Client: A tryptophan sits in a loop at the very tail of my target, a MIP18 family-like domain-containing protein from Chloroflexota. The target sequence is: MTNSELTKTILDALHKVEHPSIAASLLDLGMVRGIEINEEGKVDLTLVIPFPAIPEQIRTHMINSLAQAAKAVGGEIVSVQVEVMNDEEKQTFMVKEQANWRG

My starting nanobody, numbered sequentially rather than by an antibody scheme, is: QVQLAESGGGLVQPGGSLRLSCSASGGTLKIAIMGWYRQAPGKQRELVASILMVGDSGTNYADSVKGRFTISRDNVEKRVYLEMNNLKPEDTAVYYCNAVQGWKEYWGQGTQVTVSS

Predicted structure:
Amino acid sequence: MTNSELTKTILDALHKVEHPSIAASLLDLGMVRGIEINEEGKVDLTLVIPFPAIPEQIRTHMINSLAQAAKAVGGEIVSVQVEVMNDEEKQTFMVKEQANWRG
Amino acid sequence: QVQLAESGGGLVQPGGSLRLSCSASGGTLKIAIMGWYRQAPGKQRELVASILMVGDSGTNYADSVKGRFTISRDNVEKRVYLEMNNLKPEDTAVYYCNAVQGWKEYWGQGTQVTVSS
């Protein structure tokens, strides 16, 4: 079993990570799934992007922010898979995105 | 959309300095990231420096310019600067301002920097 306290602490830290332009966490936007955390705090996750081509700078920023959030609380992201949202996921994401734009 | 205007390019001798400026206008969202790319003739466009425009400023530099170039920001005016010191002939390129707003990126028209004796 992963340490349940460590697992919760890492999940809470990951849940604070946002896109700079959107006042909602990546998890709340449906942009992170498949989080697996082992007993050593090693993290595998999937970043789910709304379309195949997003600017590299924002992709890198999001991945680094997730990695930094995990590291700050004793975790370490060791794998990030990237997938593209299907149509249903994208529709849900667009509603949340529109409601939370920082502009 | 977002419109970017660069200035500050020119001809300079090796070892000299230039300061590039880029202003952003338009768009309804806050700009997330701004930065500079460059492209020399016959070469691929490459990142020079970038800076986070929201929250604490985080910067990123190409290895070839670390210690010589400094990026800074003015969030009120939606403007970034690139201070280029100790310029070398290999820094000769067209320098493009870049901005990311939401999920889109935008480019300026470019400003020529030529380092030649």
């Amino acid at each position: 079993m992963t340490n349940s306290e460590l697992t919760k602490t890492i999940l809470d830290a990951l849940h604070k990570v946002e896109h700079p332009s959107i006042a909602a966490s990546l998890l709340d936007l449906g942009m992170v799934r498949g989080i697996e955390i082992n007993e050593e705090g090693k993290v595998d996750l999937t970043l789910v992007i709304p379309f195949p081509a997003i600017p590299e700078q924002i992709r890198t920023h999001m991945i680094n922010s997730l990695a930094q959030a995990a590291k700050a609380v004793g975790g370490e992201i060791v794998s990030v898979q990237v997938e593209v949202m299907n149509d249903e996921e994208k529709q849900t994401f667009m509603v949340k995105e529109q409601a939370n734009w920082r502009g | 959309q977002v419109q970017l205007a660069e200035s500050g390019g020119g001809l300079v001798q090796p070892g000299g300095s230039l300061r590039l400026s880029c202003s952003a206008s338009g768009g309804t969202l806050k700009i997330a990231i701004m930065g500079w790319y460059r492209q020399a003739p016959g070469k691929q466009r490459e990142l020079v420096a970038s800076i986070l425009m929201v929250g604490d400023s985080g910067t990123n530099y190409a290895d070839s310019v670390k210690g010589r170039f400094t990026i800074s920001r003015d969030n009120v005016e939606k403007r970034v600067y690139l201070e280029m010191n100790n310029l070398k002939p290999e820094d000769t390129a067209v320098y493009y301002c870049n901005a990311v707003q939401g999920w889109k990126e935008y480019w300026g028209q470019g400003t020529q920097v030529t380092v030649s004796s």

Consultant: Every structure and binding outcome here is a prediction, with no measured affinity behind it. The site combines helices with loops, including the target's Trp101–Gly103 tail. Your starting design is our reference until something beats it.

Client: Would you expect Gly58→Ile, in CDR2, to destabilise the complex?

Consultant: Yes, it is likely destabilised. The glycine has no steady target contact, and the variant cannot be placed reliably, so contacts offer no explanation.

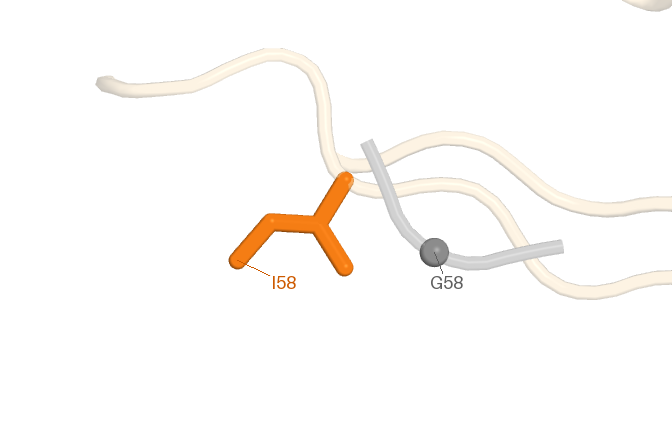
Gly58→Ile, with no target residue near enough to draw; close-ups show old side chains gray, new ones orange and target residues blue. In every panel, a dashed line is a polar contact in that particular model; the description keeps to bonds found in a majority of the models.

Client: Gain, loss or no change from Val54→Arg, in CDR2?

Consultant: A predicted loss. Valine rests against target Pro20, and a long, charged replacement may suit that spot poorly here, though its pose is uncertain.

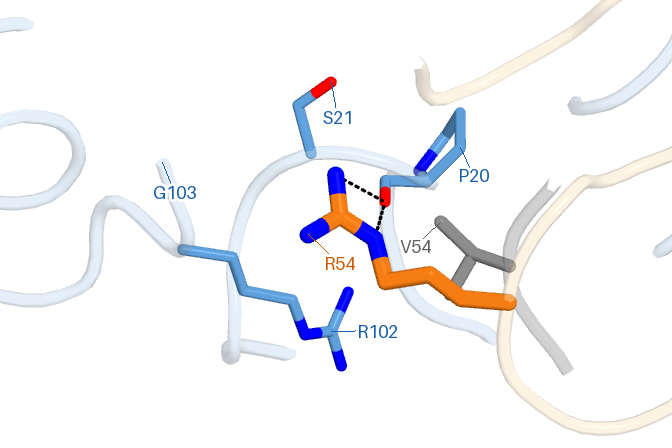
Val54→Arg beside target Pro20, Ser21 and Arg102.

Client: Is Leu29→Ile/Lys30→His/Val54→Ala/Val100→Leu deleterious to binding?

Consultant: Yes, it is predicted to be. In the reference, CDR1's Leu29 leans on target Trp101, Lys30 hydrogen-bonds to target Arg102 backbone to backbone, and CDR3's Val100 touches target Pro55. No dependable pose emerges, and no single edit can be blamed.

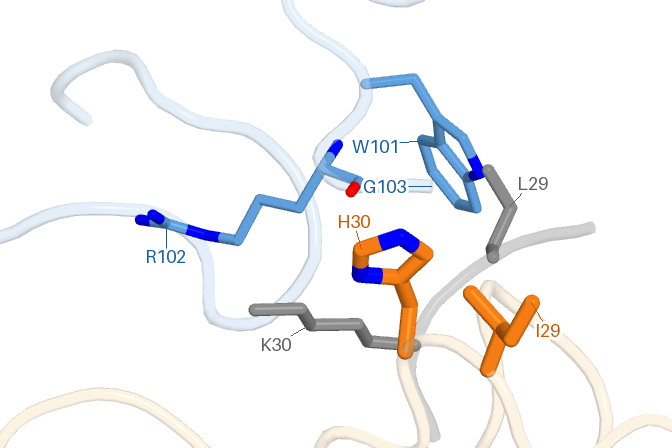
Lys30→His and Leu29→Ile near target Trp101, Arg102 and Gly103.

Client: Does Leu29→Phe/Gly102→Tyr sacrifice binding strength?

Consultant: Yes, much of the predicted strength goes. CDR3's Gly102 hydrogen-bonds through its backbone to target His19. Rings there and beside target Trp101 may crowd the site, but the docking is unresolved.

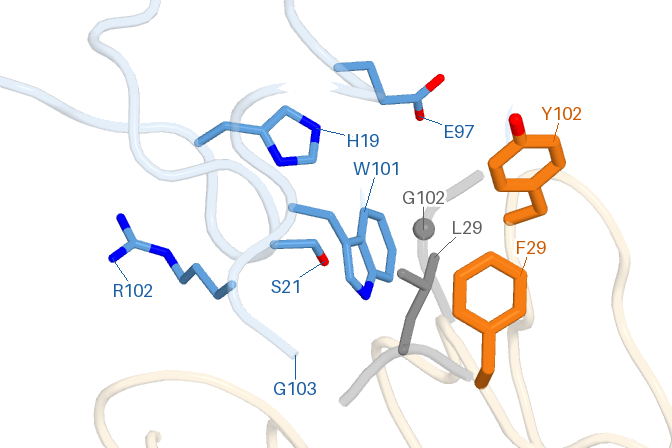
Gly102→Tyr and Leu29→Phe with target His19, Ser21 and Trp101.

Client: Does Thr28→Arg/Ala32→Thr/Gly102→Lys/Trp103→Lys strengthen or weaken the complex?

Consultant: It weakens the modelled complex greatly, leaving no credible pose. Binder Thr28 only grazes the target and Ala32 meets target Pro20. Binder Trp103, however, nestles among target residues including Pro50, Phe51, Ile58 and Phe93, and hydrogen-bonds to target Glu97. Lysine is plausibly a poor match for that largely nonpolar pocket.

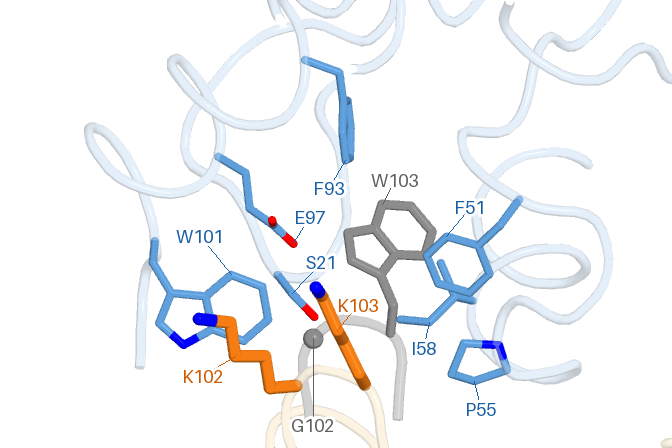
Trp103→Lys and Gly102→Lys with target Phe51, Phe93 and Glu97.

Client: Should Leu29→Asp/Ile33→Tyr/Val54→Met/Gly102→Tyr be considered a gain-of-binding variant?

Consultant: No, it is predicted to lose binding heavily. CDR1's Ile33 lies against target Gln57 and Ile58, where tyrosine might be too bulky. Without a trustworthy pose, any of these edits could be responsible.

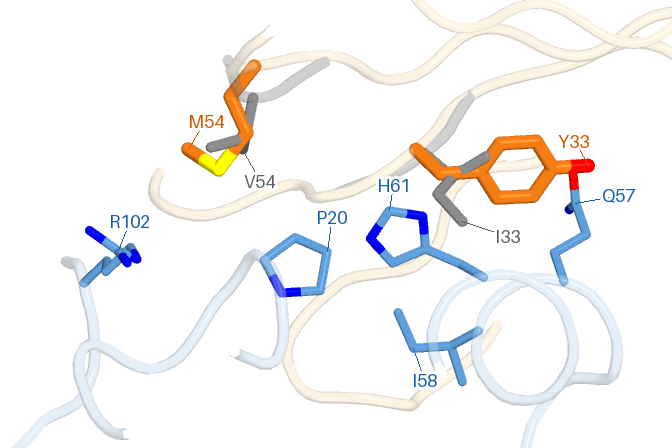
Ile33→Tyr and Val54→Met, laid onto the earlier design's pose, near target Pro20, Gln57 and His61.

Client: Would you expect Ala32→Thr/Trp103→His to destabilise the complex?

Consultant: Yes, likely severely, and no clear binding mode remains. Histidine is smaller and more polar than tryptophan and may fill the pocket poorly, while threonine adds bulk by target Pro20.

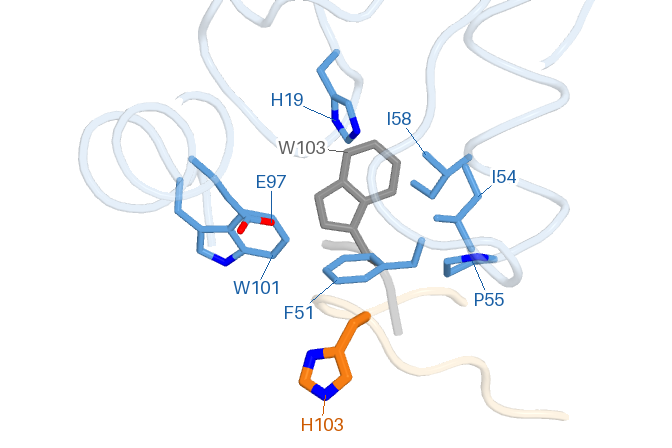
Trp103→His among target Phe51, Pro55 and Glu97.

Client: Gain, loss or no change from Lys30→Leu/Ser50→Tyr/Gly102→Asp/Glu105→Asp?

Consultant: A computed loss. CDR2's Ser50 has no steady contact in the reference, and CDR3's Glu105 touches target Pro55. The new contacts are too uncertain to read, though every variant replacing binder Gly102 so far fares worse.

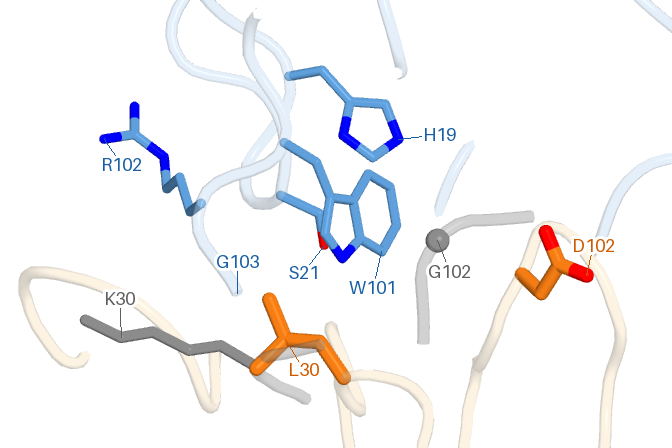
Lys30→Leu and Gly102→Asp near target His19, Ser21 and Arg102.

Client: Is Leu29→Gly deleterious to binding?

Consultant: No, it is predicted to be advantageous, and it becomes the reference. Leucine's packing on target Trp101 gives way to a light brush with the tail, while binder Val100 gains contact with target Ile58. Perhaps a flexible glycine lets the loops settle better.

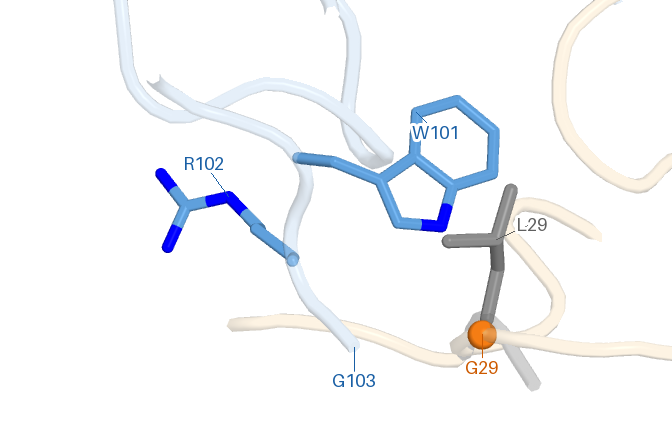
Leu29→Gly beside target Trp101, Arg102 and Gly103.

Client: Does Val54→Arg/Trp103→Tyr sacrifice binding strength?

Consultant: Yes, predicted strength falls sharply. Binder Arg54 gives up target Pro20 and sits against the similarly charged target Arg102. Tyrosine keeps the hydrogen bond to target Glu97 and meets target Pro55 and Trp101, but leaves much of tryptophan's pocket. The backbone bonds from binder Lys30 and Gly102 also vanish. Charge repulsion may contribute.

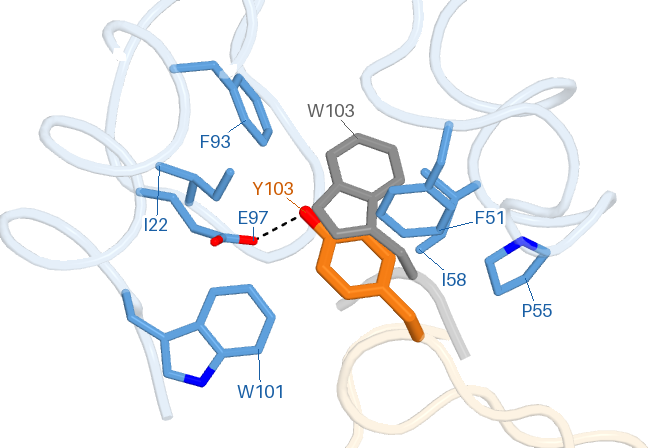
Trp103→Tyr among target Phe51, Pro55, Glu97 and Trp101.

Client: Does Lys30→Glu/Gly58→Ile strengthen or weaken the complex?

Consultant: It weakens it considerably in the prediction. Glutamate ought to complement target Arg102, yet it hardly reaches it, and the backbone bond is lost. The isoleucine finds no steady partner, and binder Val54 slips off target Pro20.

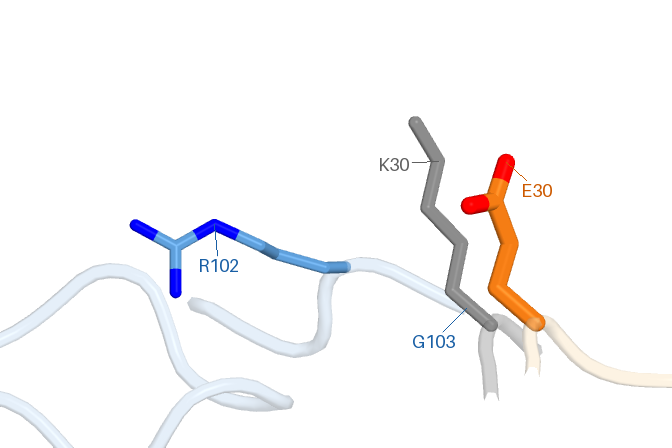
Lys30→Glu near target Arg102 and Gly103.

Client: Should Lys30→Glu/Trp103→Tyr be considered a gain-of-binding variant?

Consultant: Yes, it gains predicted binding, and both edits join Gly29 in the reference. This time binder Glu30 keeps the backbone bond and packing with target Arg102. Tyrosine again trades part of the pocket for target Pro55 and Trp101 while holding Glu97. Binder Gly102 loses its bond to target His19, but binder Ile33 reaches target Pro20 and binder Ser50 hydrogen-bonds to target His61. Each edit fares badly with another partner, so context evidently matters.

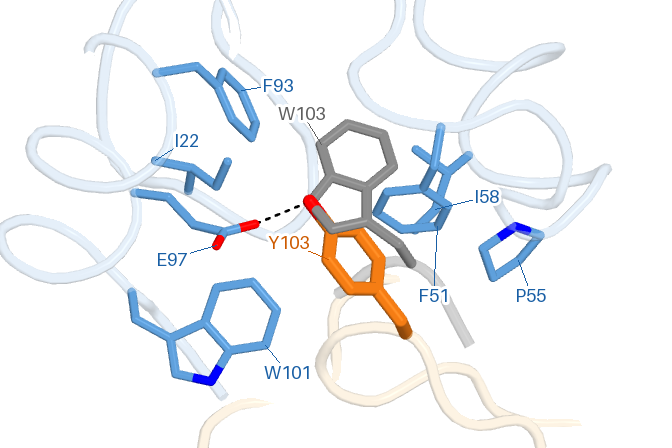
Trp103→Tyr with target Phe51, Ile58, Glu97 and Trp101.

Client: Would you expect Val54→Arg/Gly58→Ile/Asn98→Leu/Glu105→Asn to destabilise the complex?

Consultant: No, it is likely stabilised, and all these edits carry forward. Binder Ile58 now rests on target Asn64 and Gln68. Binder Arg54 still adjoins target Arg102, but binder Glu30 forms a salt bridge to that target arginine, possibly offsetting the repulsion. In CDR3, Leu98 forfeits asparagine's hydrogen bond to target Gln57, and Asn105 only skims target Pro55. Framework Tyr37 gains a hydrogen bond to target Glu56. The credit belongs to the group.

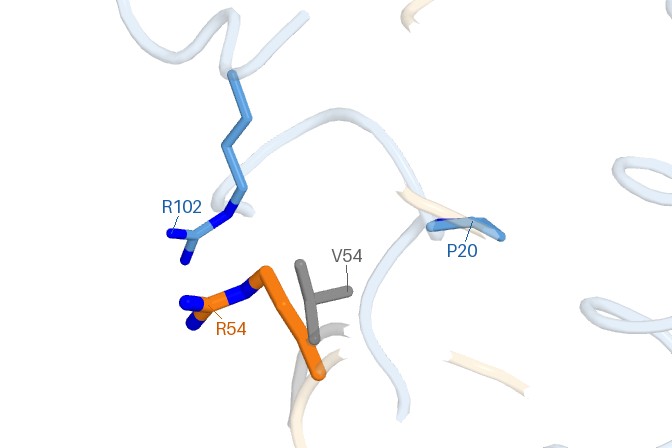
Val54→Arg beside target Pro20 and Arg102.

Client: Gain, loss or no change from Glu30→Arg/Ile33→Phe/Ile58→Gly/Tyr103→Trp?

Consultant: A large predicted loss, with no convincing pose. The edits reverse the salt-bridging charge, enlarge a residue lodged against target Pro20 and His61, remove the side chain touching target Asn64, and restore the larger ring. Any could matter.

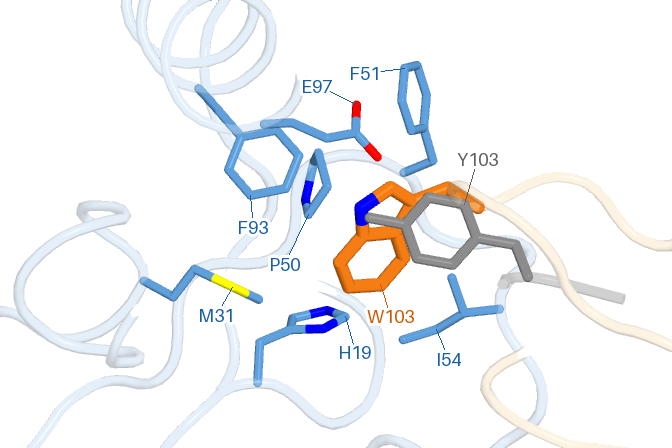
Tyr103→Trp with target His19, Phe51, Phe93 and Glu97.

Client: Is Ser50→Leu deleterious to binding?

Consultant: Yes, strongly so in the prediction. Serine's hydroxyl bonds to target Gln57 and His61, whereas leucine can only lean on target Gln57 and Thr60. Despite new contacts elsewhere, binder Glu30 loses its whole grip on target Arg102, suggesting that the extra bulk shifts the nanobody.

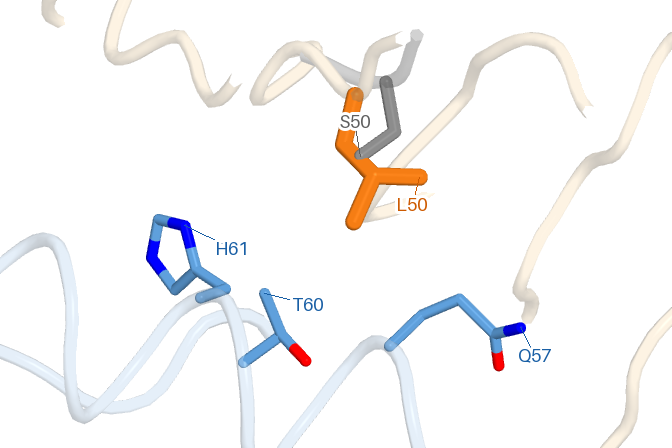
Ser50→Leu against target Gln57, Thr60 and His61.

Client: Does Tyr103→Trp sacrifice binding strength?

Consultant: Yes, a great deal of predicted strength. Tryptophan keeps the bond to target Glu97 and adds packing on target residues such as Pro50 and Phe93, but binder Ile58 loses target Asn64. The contacts do not fully explain this, and touching more residues need not mean a better fit.

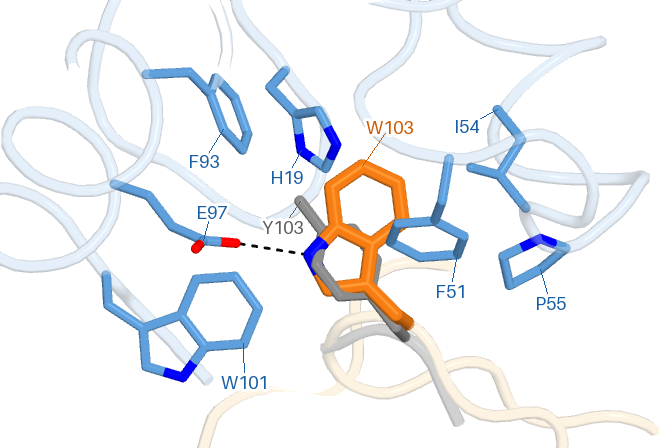
Tyr103→Trp among target Phe51, Ile54, Phe93 and Glu97.

Client: Which design comes out best?

Consultant: The one from round 13, predicted to be far better than the start, with a confidently modelled interface. It carries Leu29→Gly/Lys30→Glu/Val54→Arg/Gly58→Ile/Asn98→Leu/Trp103→Tyr/Glu105→Asn and reads: QVQLAESGGGLVQPGGSLRLSCSASGGTGEIAIMGWYRQAPGKQRELVASILMRGDSITNYADSVKGRFTISRDNVEKRVYLEMNNLKPEDTAVYYCLAVQGYKNYWGQGTQVTVSS

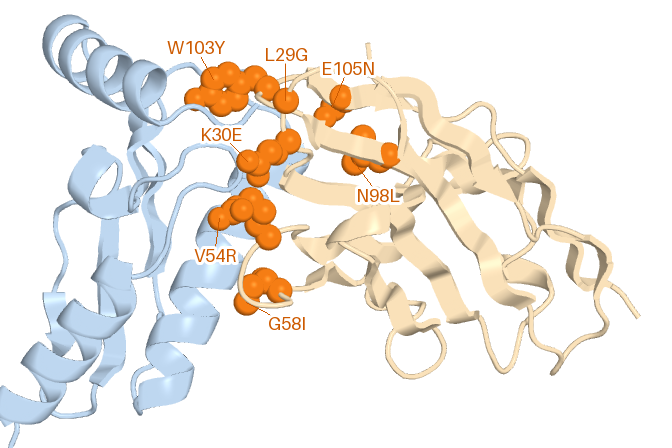
The final complex, target pale blue and binder pale orange, with side chains that differ from the start as orange spheres.

Client: So what does this target want from a binder?

Consultant: The predictions favor an aromatic residue at binder position 103, against target Phe51, Pro55 and Trp101 and hydrogen-bonded to target Glu97. In the final setting, tyrosine beats tryptophan. They also favor glycine at binder position 29 and a small, polar Ser50 for target Gln57 and His61.

The best design pairs its Glu30 with target Arg102 and keeps its Gly102 backbone bonded to target Ser21. Its nonpolar Ala32, Ile33 and Leu52 cover target Pro20, its Val100 meets target Pro55, and its Tyr37 bonds to target Glu56 and Gln57.

The predictions disfavor bulk at binder position 50 and, from combined edits only, replacing binder Gly102 or putting lysine or histidine at binder position 103. Binder Arg54 and Ile58 each fare worse alone on the starting design, so they are favored only in the company they have in round 13.